Engineer: The target is the TipAS antibiotic-recognition domain-containing protein from Actinomycetota.

Target sequence: MTDSFDAADHEPEARQRWGDTDEYRESARRTAAYTKADWAQIGREADEINQSFLELMARGTPAGETTATVDRHRDHISKWFYECTPEIHAGLGQMYIEDARFTENIDKAGVGLARYMADAIAARYRD

Starting minibinder: MSKKEKAIKKLKELAEEYEEAFEEGDEEKVDELLDELFKVMDEIKDLIDDDDDDDEDDDDLLNIAIAAINHIAALLAFLFIRKLRKQ

Structure prediction before any mutation:
Amino acid sequence: MTDSFDAADHEPEARQRWGDTDEYRESARRTAAYTKADWAQIGREADEINQSFLELMARGTPAGETTATVDRHRDHISKWFYECTPEIHAGLGQMYIEDARFTENIDKAGVGLARYMADAIAARYRD
Amino acid sequence: MSKKEKAIKKLKELAEEYEEAFEEGDEEKVDELLDELFKVMDEIKDLIDDDDDDDEDDDDLLNIAIAAINHIAALLAFLFIRKLRKQ
Repeated sequence: MTDSFDAADHEPEARQRWGDTDEYRESARRTAAYTKADWAQIGREADEINQSFLELMARGTPAGETTATVDRHRDHISKWFYECTPEIHAGLGQMYIEDARFTENIDKAGVGLARYMADAIAARYRD
Repeated sequence: MSKKEKAIKKLKELAEEYEEAFEEGDEEKVDELLDELFKVMDEIKDLIDDDDDDDEDDDDLLNIAIAAINHIAALLAFLFIRKLRKQ
């Protein structure tokens, strides 16, 4: 007696292997070749971009009027890690304010910076 | 080994563990390692504020730590988008 008793035809909901994404594989390929000097340059460029956002904030520039600096932020990711699409870039901006660890880390450079960057990135891709 | 060298080594080890957990899709482990990475970032900042060593290499160490956190963020960003697309 073999009853197909509520047989869910399911493959195991296996853990997704995020290592198979094009973005991860490209980043892993690039970073395998990076030296200590490369990592220091990546950080220096990132800090310069953040300082540009802080200057815009200090001048009272509306977040929707920061296209050049937002594009530098996206281009920095594409330069060093993987081709950062507008969709991925928008997701990064949302993550900055949805994960308090990132918010707190970013705001150490200036109170409100994470929110300002998130708003600037969102405005860049508004339809 | 200096305190600064130990902190950078710890950062590298955590980043490697992060990438392994990321590859496997182990979201809980990725979250735990992210907490640890930010703690090490704070440790590096504290060591640089300490005036035991007055050289320019401190800026390089901070920049390396910034780069590591930014690399991690960039990896999470496309996962964040994949989750949004499923909803």

Analyst: All structures and binding effects discussed here are computed predictions, not laboratory measurements.

Engineer: The starting binder is our first template. With E19R and A67V, does it bind less or more avidly?

Analyst: Far less avidly, by prediction. Binder A67, in helix 3, rests against target W39 and I42, whereas valine finds no lasting contact, perhaps because its branch needs more room. Binder R19, in helix 1, leans on target Y24 but brings positive charge near target R25. The pose shifts, and binder E23 loses its backbone hydrogen bonds to target W18 and G19.

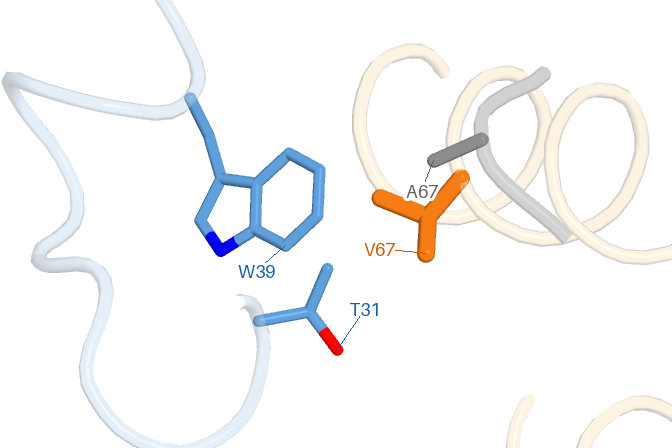
A67V near target T31 and W39, with the old binder laid onto the new pose, the old side chain gray, the new one orange and target residues blue. Only one of the repeated predictions is pictured each time, with dashes for its possible hydrogen bonds; the text counts only contacts that most of the models share.

Engineer: Do D60M, I66M and F80Y, all in helix 3, weaken or strengthen the grip?

Analyst: They greatly weaken the predicted grip. The methionines give up contacts with target A40 and G43, and the binder shifts. Binder Y80 hydrogen-bonds to target E98, but no longer lies along target G91 and Q94 as phenylalanine does.

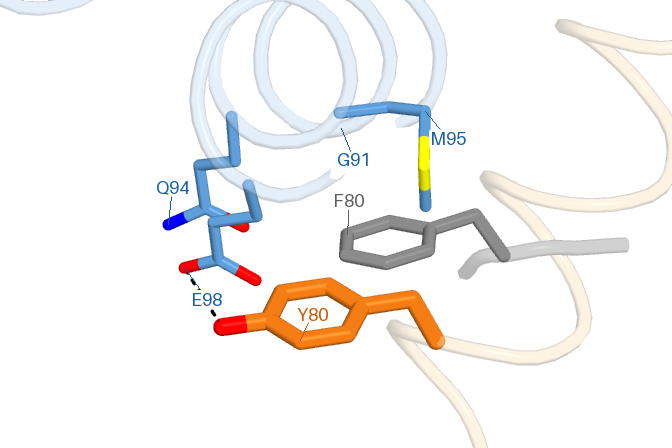
F80Y with target G91, Q94, M95 and E98.

Engineer: How does a variant with V30M, F38R and D60E rank against the template?

Analyst: Far below it in the predictions, which cannot place it reliably on the target. In the template, binder F38 in helix 2 sits against target R101, F102 and N105. Arginine would replace that aromatic surface with a positive charge beside R101, a plausible problem, though the other edits may contribute.

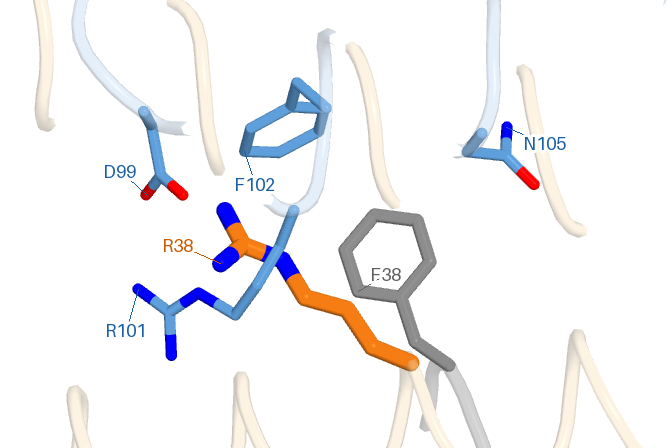
F38R with target D99, R101, F102 and N105, the variant laid onto the earlier design's pose.

Engineer: Does F80Y paired with K86M reduce affinity?

Analyst: No, predicted affinity seems steady, so the template stays. The tyrosine hydroxyl again bonds to target E98, and the ring keeps target Q94 while losing G91. Binder K86 only grazes target Q16, so methionine has little to give up there.

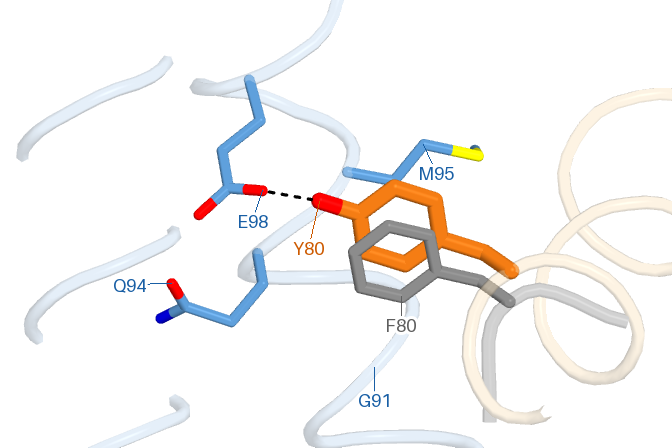
F80Y beside target G91, Q94, M95 and E98.

Engineer: I only have budget for improvements. Does F78I with F80Y qualify?

Analyst: It qualifies; predicted binding goes up, and both edits enter the template. Binder I78 keeps the phenylalanine's contacts with target T21, E23, Y24 and Y82, losing I88. Binder Y80 now lies along target G91, Q94 and M95 while bonding to E98. The smaller residue at 78 may let helix 3 settle better, but F78I is never tried alone.

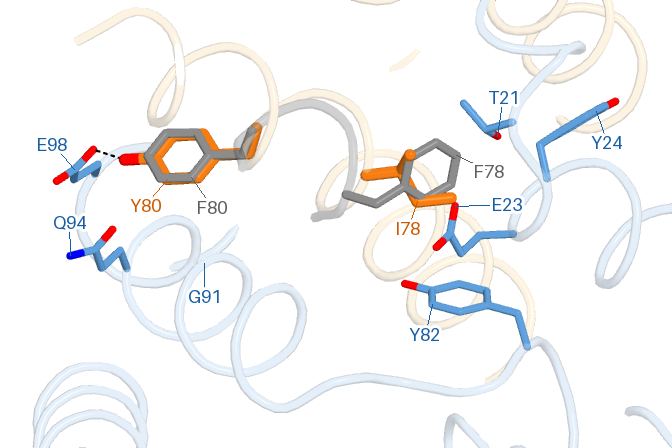
F78I and F80Y with target T21, E23, Y24, Y82, G91, Q94 and E98.

Engineer: With G25E and N70M, is binding less or more avid?

Analyst: Far less avid in the model. Binder E25, in the loop after helix 1, meets target W18, which glycine only skims. Binder M70, in helix 3, presses against target A46, where asparagine makes slight contact. Both add contact, so the contacts leave the drop unexplained.

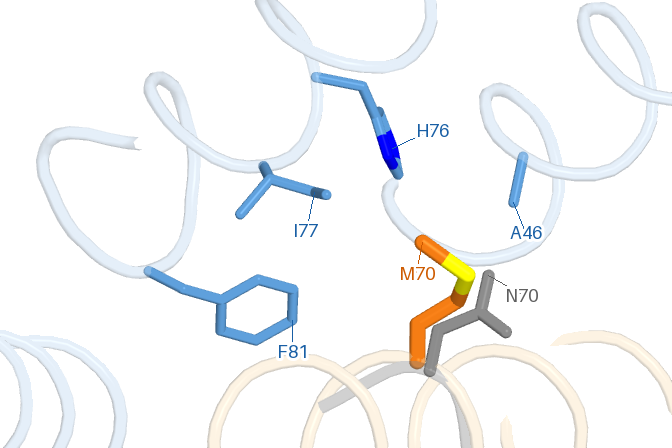
N70M with target A46, H76, I77 and F81.

Engineer: Do A67V and L79Y weaken or strengthen the grip?

Analyst: They are predicted to weaken it sharply. Binder V67 keeps target W39 but trades I42 for T31, and the pose shifts, again suggesting a tight fit. Binder Y79 loses the hydrophobic contact that leucine makes with target W18.

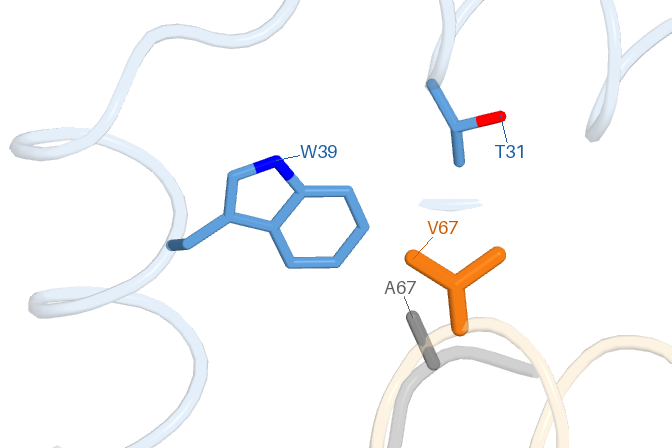
A67V near target T31 and W39, with the old binder laid onto the new pose.

Engineer: Where do G25E, H71Y and I81V together rank?

Analyst: Above the template by prediction, so all are carried forward. Binder E25 lies against target R17 and W18 and hydrogen-bonds to the W18 backbone, while binder E23 and R82 gain bonds to target R17 and Q16. In helix 3, Y71 loses histidine's bond to target S27 but keeps T31, W39 and F81, a largely aromatic patch that should suit its ring. Binder V81 retains target E87 and I88.

The credit cannot be divided, but G25E's presence here points suspicion at N70M for the earlier drop.

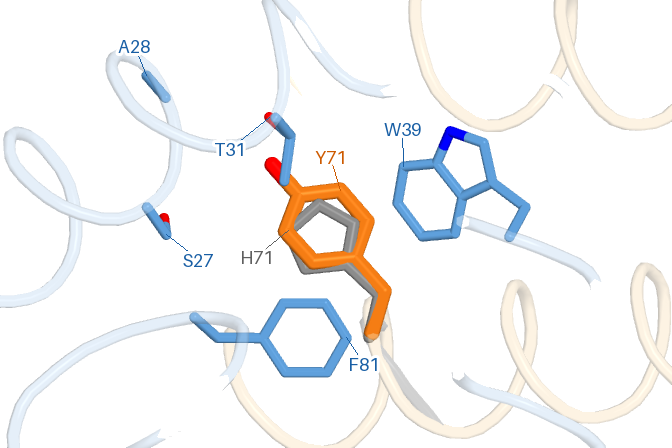
H71Y with target S27, A28, T31, W39 and F81.

Engineer: Do A21M and D26Y reduce affinity?

Analyst: Yes, computed affinity falls steeply. Binder A21 and D26 only brush target W18, and their replacements find no partner. Nearby, binder E23 and E25 lose their hydrogen bonds to target R17 and W18, so the added bulk may disturb the loop.

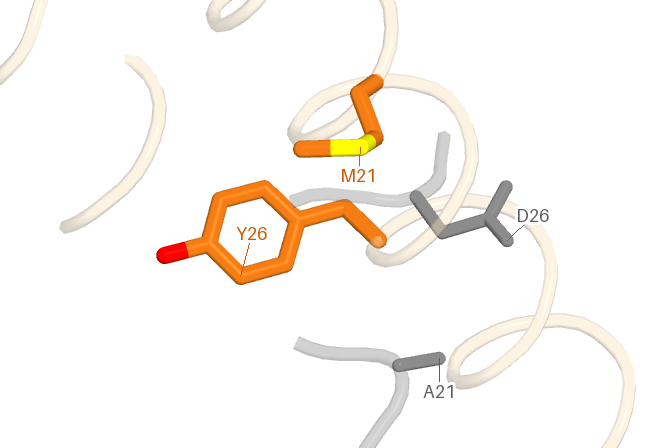
A21M and D26Y, with the old binder laid onto the new pose and no target residue close enough to draw.

Engineer: Do E19K, D31E and R85V qualify as an improvement?

Analyst: They don't; predicted binding is flat, and none is kept. Binder E31 preserves aspartate's salt bridge and hydrogen bond to target R101, so either acid seems to fit. Binder K19 loses a hydrogen bond to target Y24, and V85 exchanges a salt bridge with target E87 for contact with W18. Gains and losses may cancel.

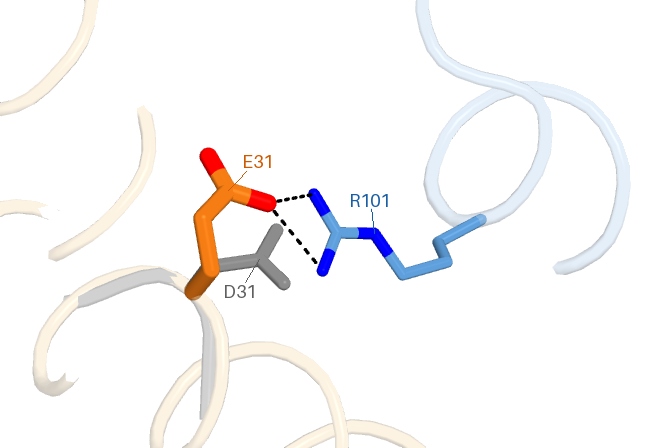
D31E with target R101.

Engineer: Does the E27Y and L79Q variant bind less or more avidly?

Analyst: Less avidly, the model says. Binder E27 and L79 both touch target W18, and neither replacement does. Binder F22 loses that tryptophan too. Polar glutamine is probably a poor substitute for leucine against the indole ring, though E27Y may share the blame.

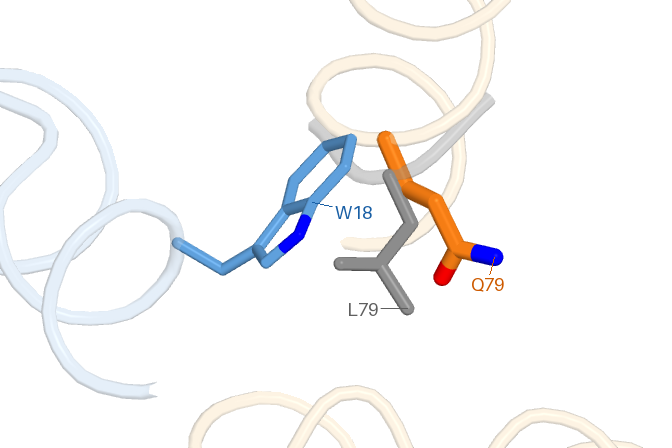
L79Q with target W18.

Engineer: Do A67S and A77P weaken or strengthen the grip?

Analyst: The modelled grip is much weaker. Binder S67 keeps target W39 and I42 and adds a bond to the W39 backbone. Binder P77 extends alanine's contact with target L92 to I88 and G91, but proline lacks the amide hydrogen a helix needs. A distorted helix 3 could explain why binder Y80 loses target G91, M95 and E98.

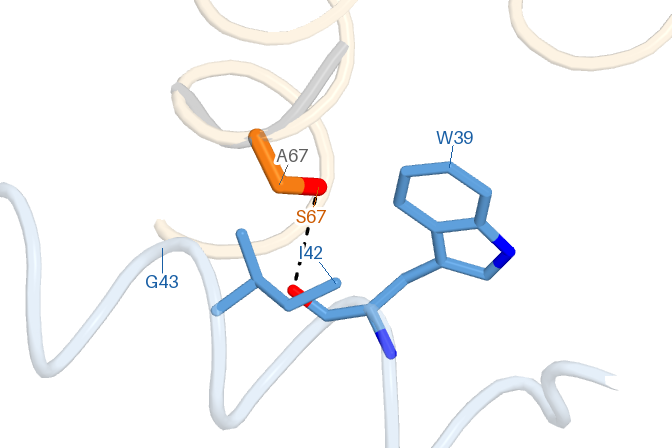
A67S with target W39, I42 and G43.

Engineer: How do D42N and A74E rank against the template?

Analyst: Below it, by prediction. In binder helix 2, N42 reduces a salt bridge with target K108 to a neutral hydrogen bond. Binder E74 keeps alanine's contacts with target Y82 and reaches target I77 and F81, but a charge among those hydrophobic side chains is probably costly.

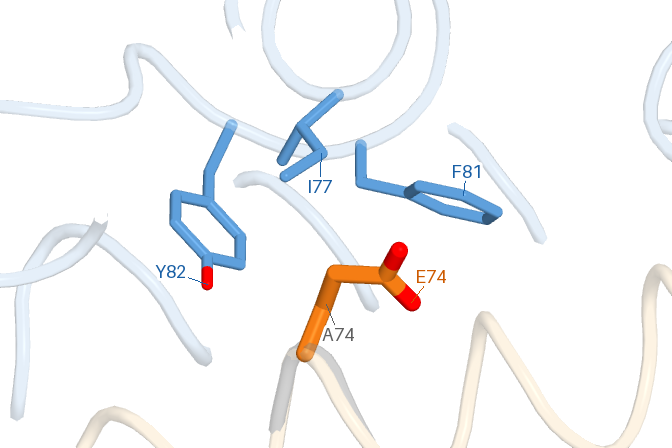
A74E with target I77, F81 and Y82.

Engineer: Do A67R and R82K reduce affinity?

Analyst: Yes, expected affinity drops heavily. Binder R67 loses target W39 and I42, presumably because it is too long for alanine's space. The pose shifts, and binder N63 and I64 lose some of their contacts. Binder K82 also drops arginine's hydrogen bond to the target Q16 backbone.

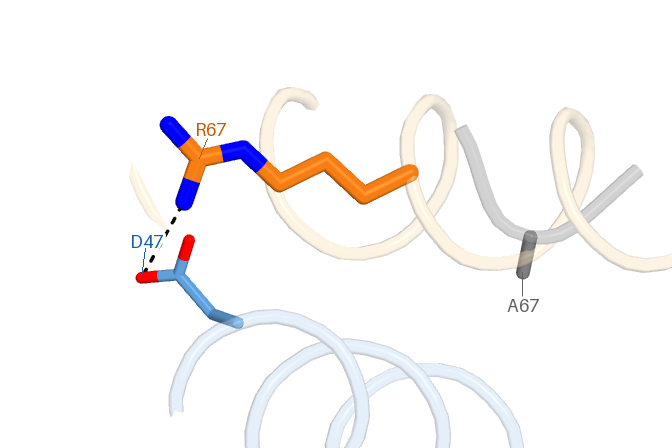
A67R near target D47, with the old binder laid onto the new pose.

Engineer: Do E19Q, L34M and Y71E earn a place in the budget?

Analyst: They don't; predicted binding goes down. Binder E71 still meets target W39 and F81 but loses T31, and a carboxylate likely suits those rings less than tyrosine does. Binder Q19 loses the bond to target Y24, while M34 keeps target F102 but loses R101.

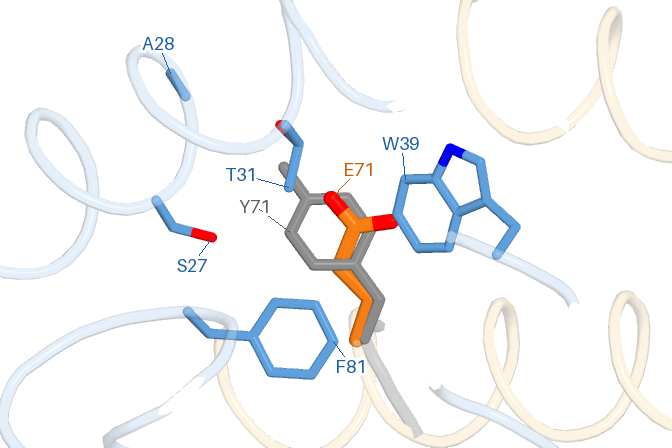
Y71E with target S27, A28, T31, W39 and F81.

Engineer: With D42Y and K86W, is binding less or more avid?

Analyst: About equally avid in the predictions, so the template stands. Binder Y42 gives up the salt bridge but lies against target K108 and hydrogen-bonds to N105, which may compensate. Binder W86 removes a positive charge near target R15 without finding a contact of its own.

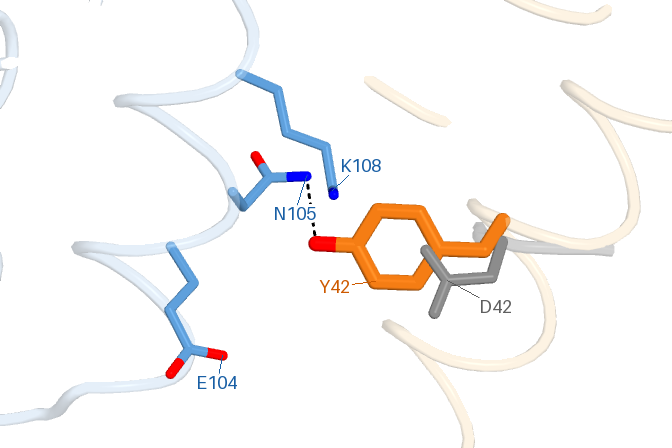
D42Y with target E104, N105 and K108.

Engineer: Do N63R, I64Q and V81Y weaken or strengthen the grip?

Analyst: They weaken it greatly in the model, and the binder adopts a different pose. Binder N63 lies along target A40, G43 and R44; arginine loses them all, possibly repelled by R44. Binder Q64 trades target K36 for G43 and bonds to the A40 backbone. Binder Y81 leaves target E87 and I88 for M95.

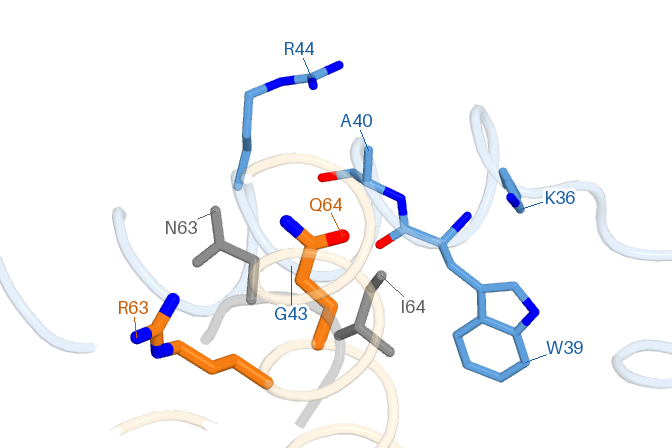
I64Q and N63R with target K36, W39, A40, G43 and R44.

Engineer: Where do A21F, K45G and K86L rank?

Analyst: Below the template, as computed. Replacing the binder's lysines removes like charges near target K108 and R15, which might be expected to help, and binder F21 only skims target W18, as alanine does. Binder L34 loses target F102. Glycine may loosen helix 2, but the contacts give no clear explanation.

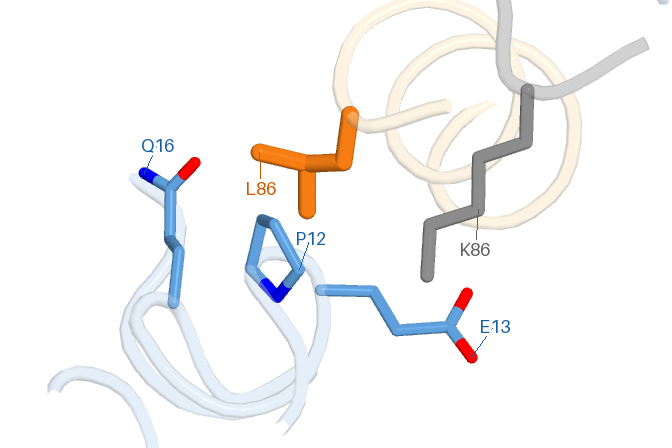
K86L near target P12, E13 and Q16, with the old binder laid onto the new pose.

Engineer: Which design is best overall?

Analyst: The template carrying G25E, H71Y, F78I, F80Y and I81V. It is predicted to bind far better than the start, with a confidently modelled interface.

Final sequence: MSKKEKAIKKLKELAEEYEEAFEEEDEEKVDELLDELFKVMDEIKDLIDDDDDDDEDDDDLLNIAIAAINYIAALLAILYVRKLRKQ

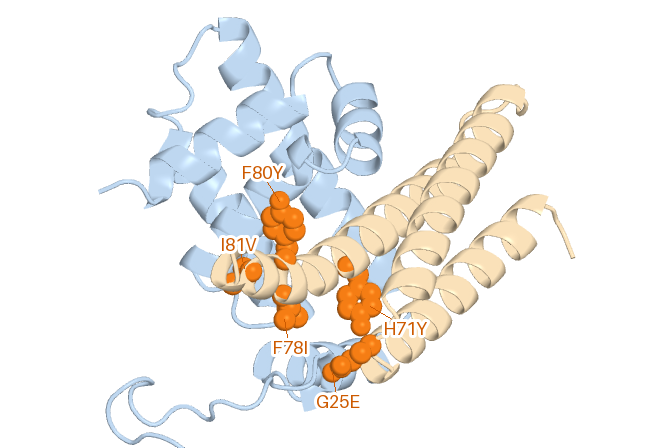
The whole final complex, with the target pale blue, the binder pale orange and side chains that differ from the start as orange spheres.

Engineer: What does this target want from a binder?

Analyst: Edits come in groups, so lessons about single positions are inferences. The predictions favor a closely fitting helix 3, with alanines at binder 67, 74 and 77 against target W39, Y82 and L92, and N63 and I64 beside target A40. They favor tyrosine at binder 71 among target W39 and F81, compact hydrophobic residues at 78 and 81, and tyrosine at 80 bonding to target E98.

Around target W18, they favor binder F22, E27 and L79, with E23 and E25 supplying hydrogen bonds to that loop. In helix 2, they favor hydrophobic L34 and F38 against target F102, and an acid at 31 for target R101. Binder 42 appears to accept aspartate or tyrosine beside target K108.

They disfavor variants that replace A67, put proline in helix 3, add bulk at binder 21, 26 or 70, place charge at 71 or 74, or set arginine beside the target's arginines. Extra contacts alone do not ensure better predicted binding; the favored designs add hydrogen bonds while preserving the pose.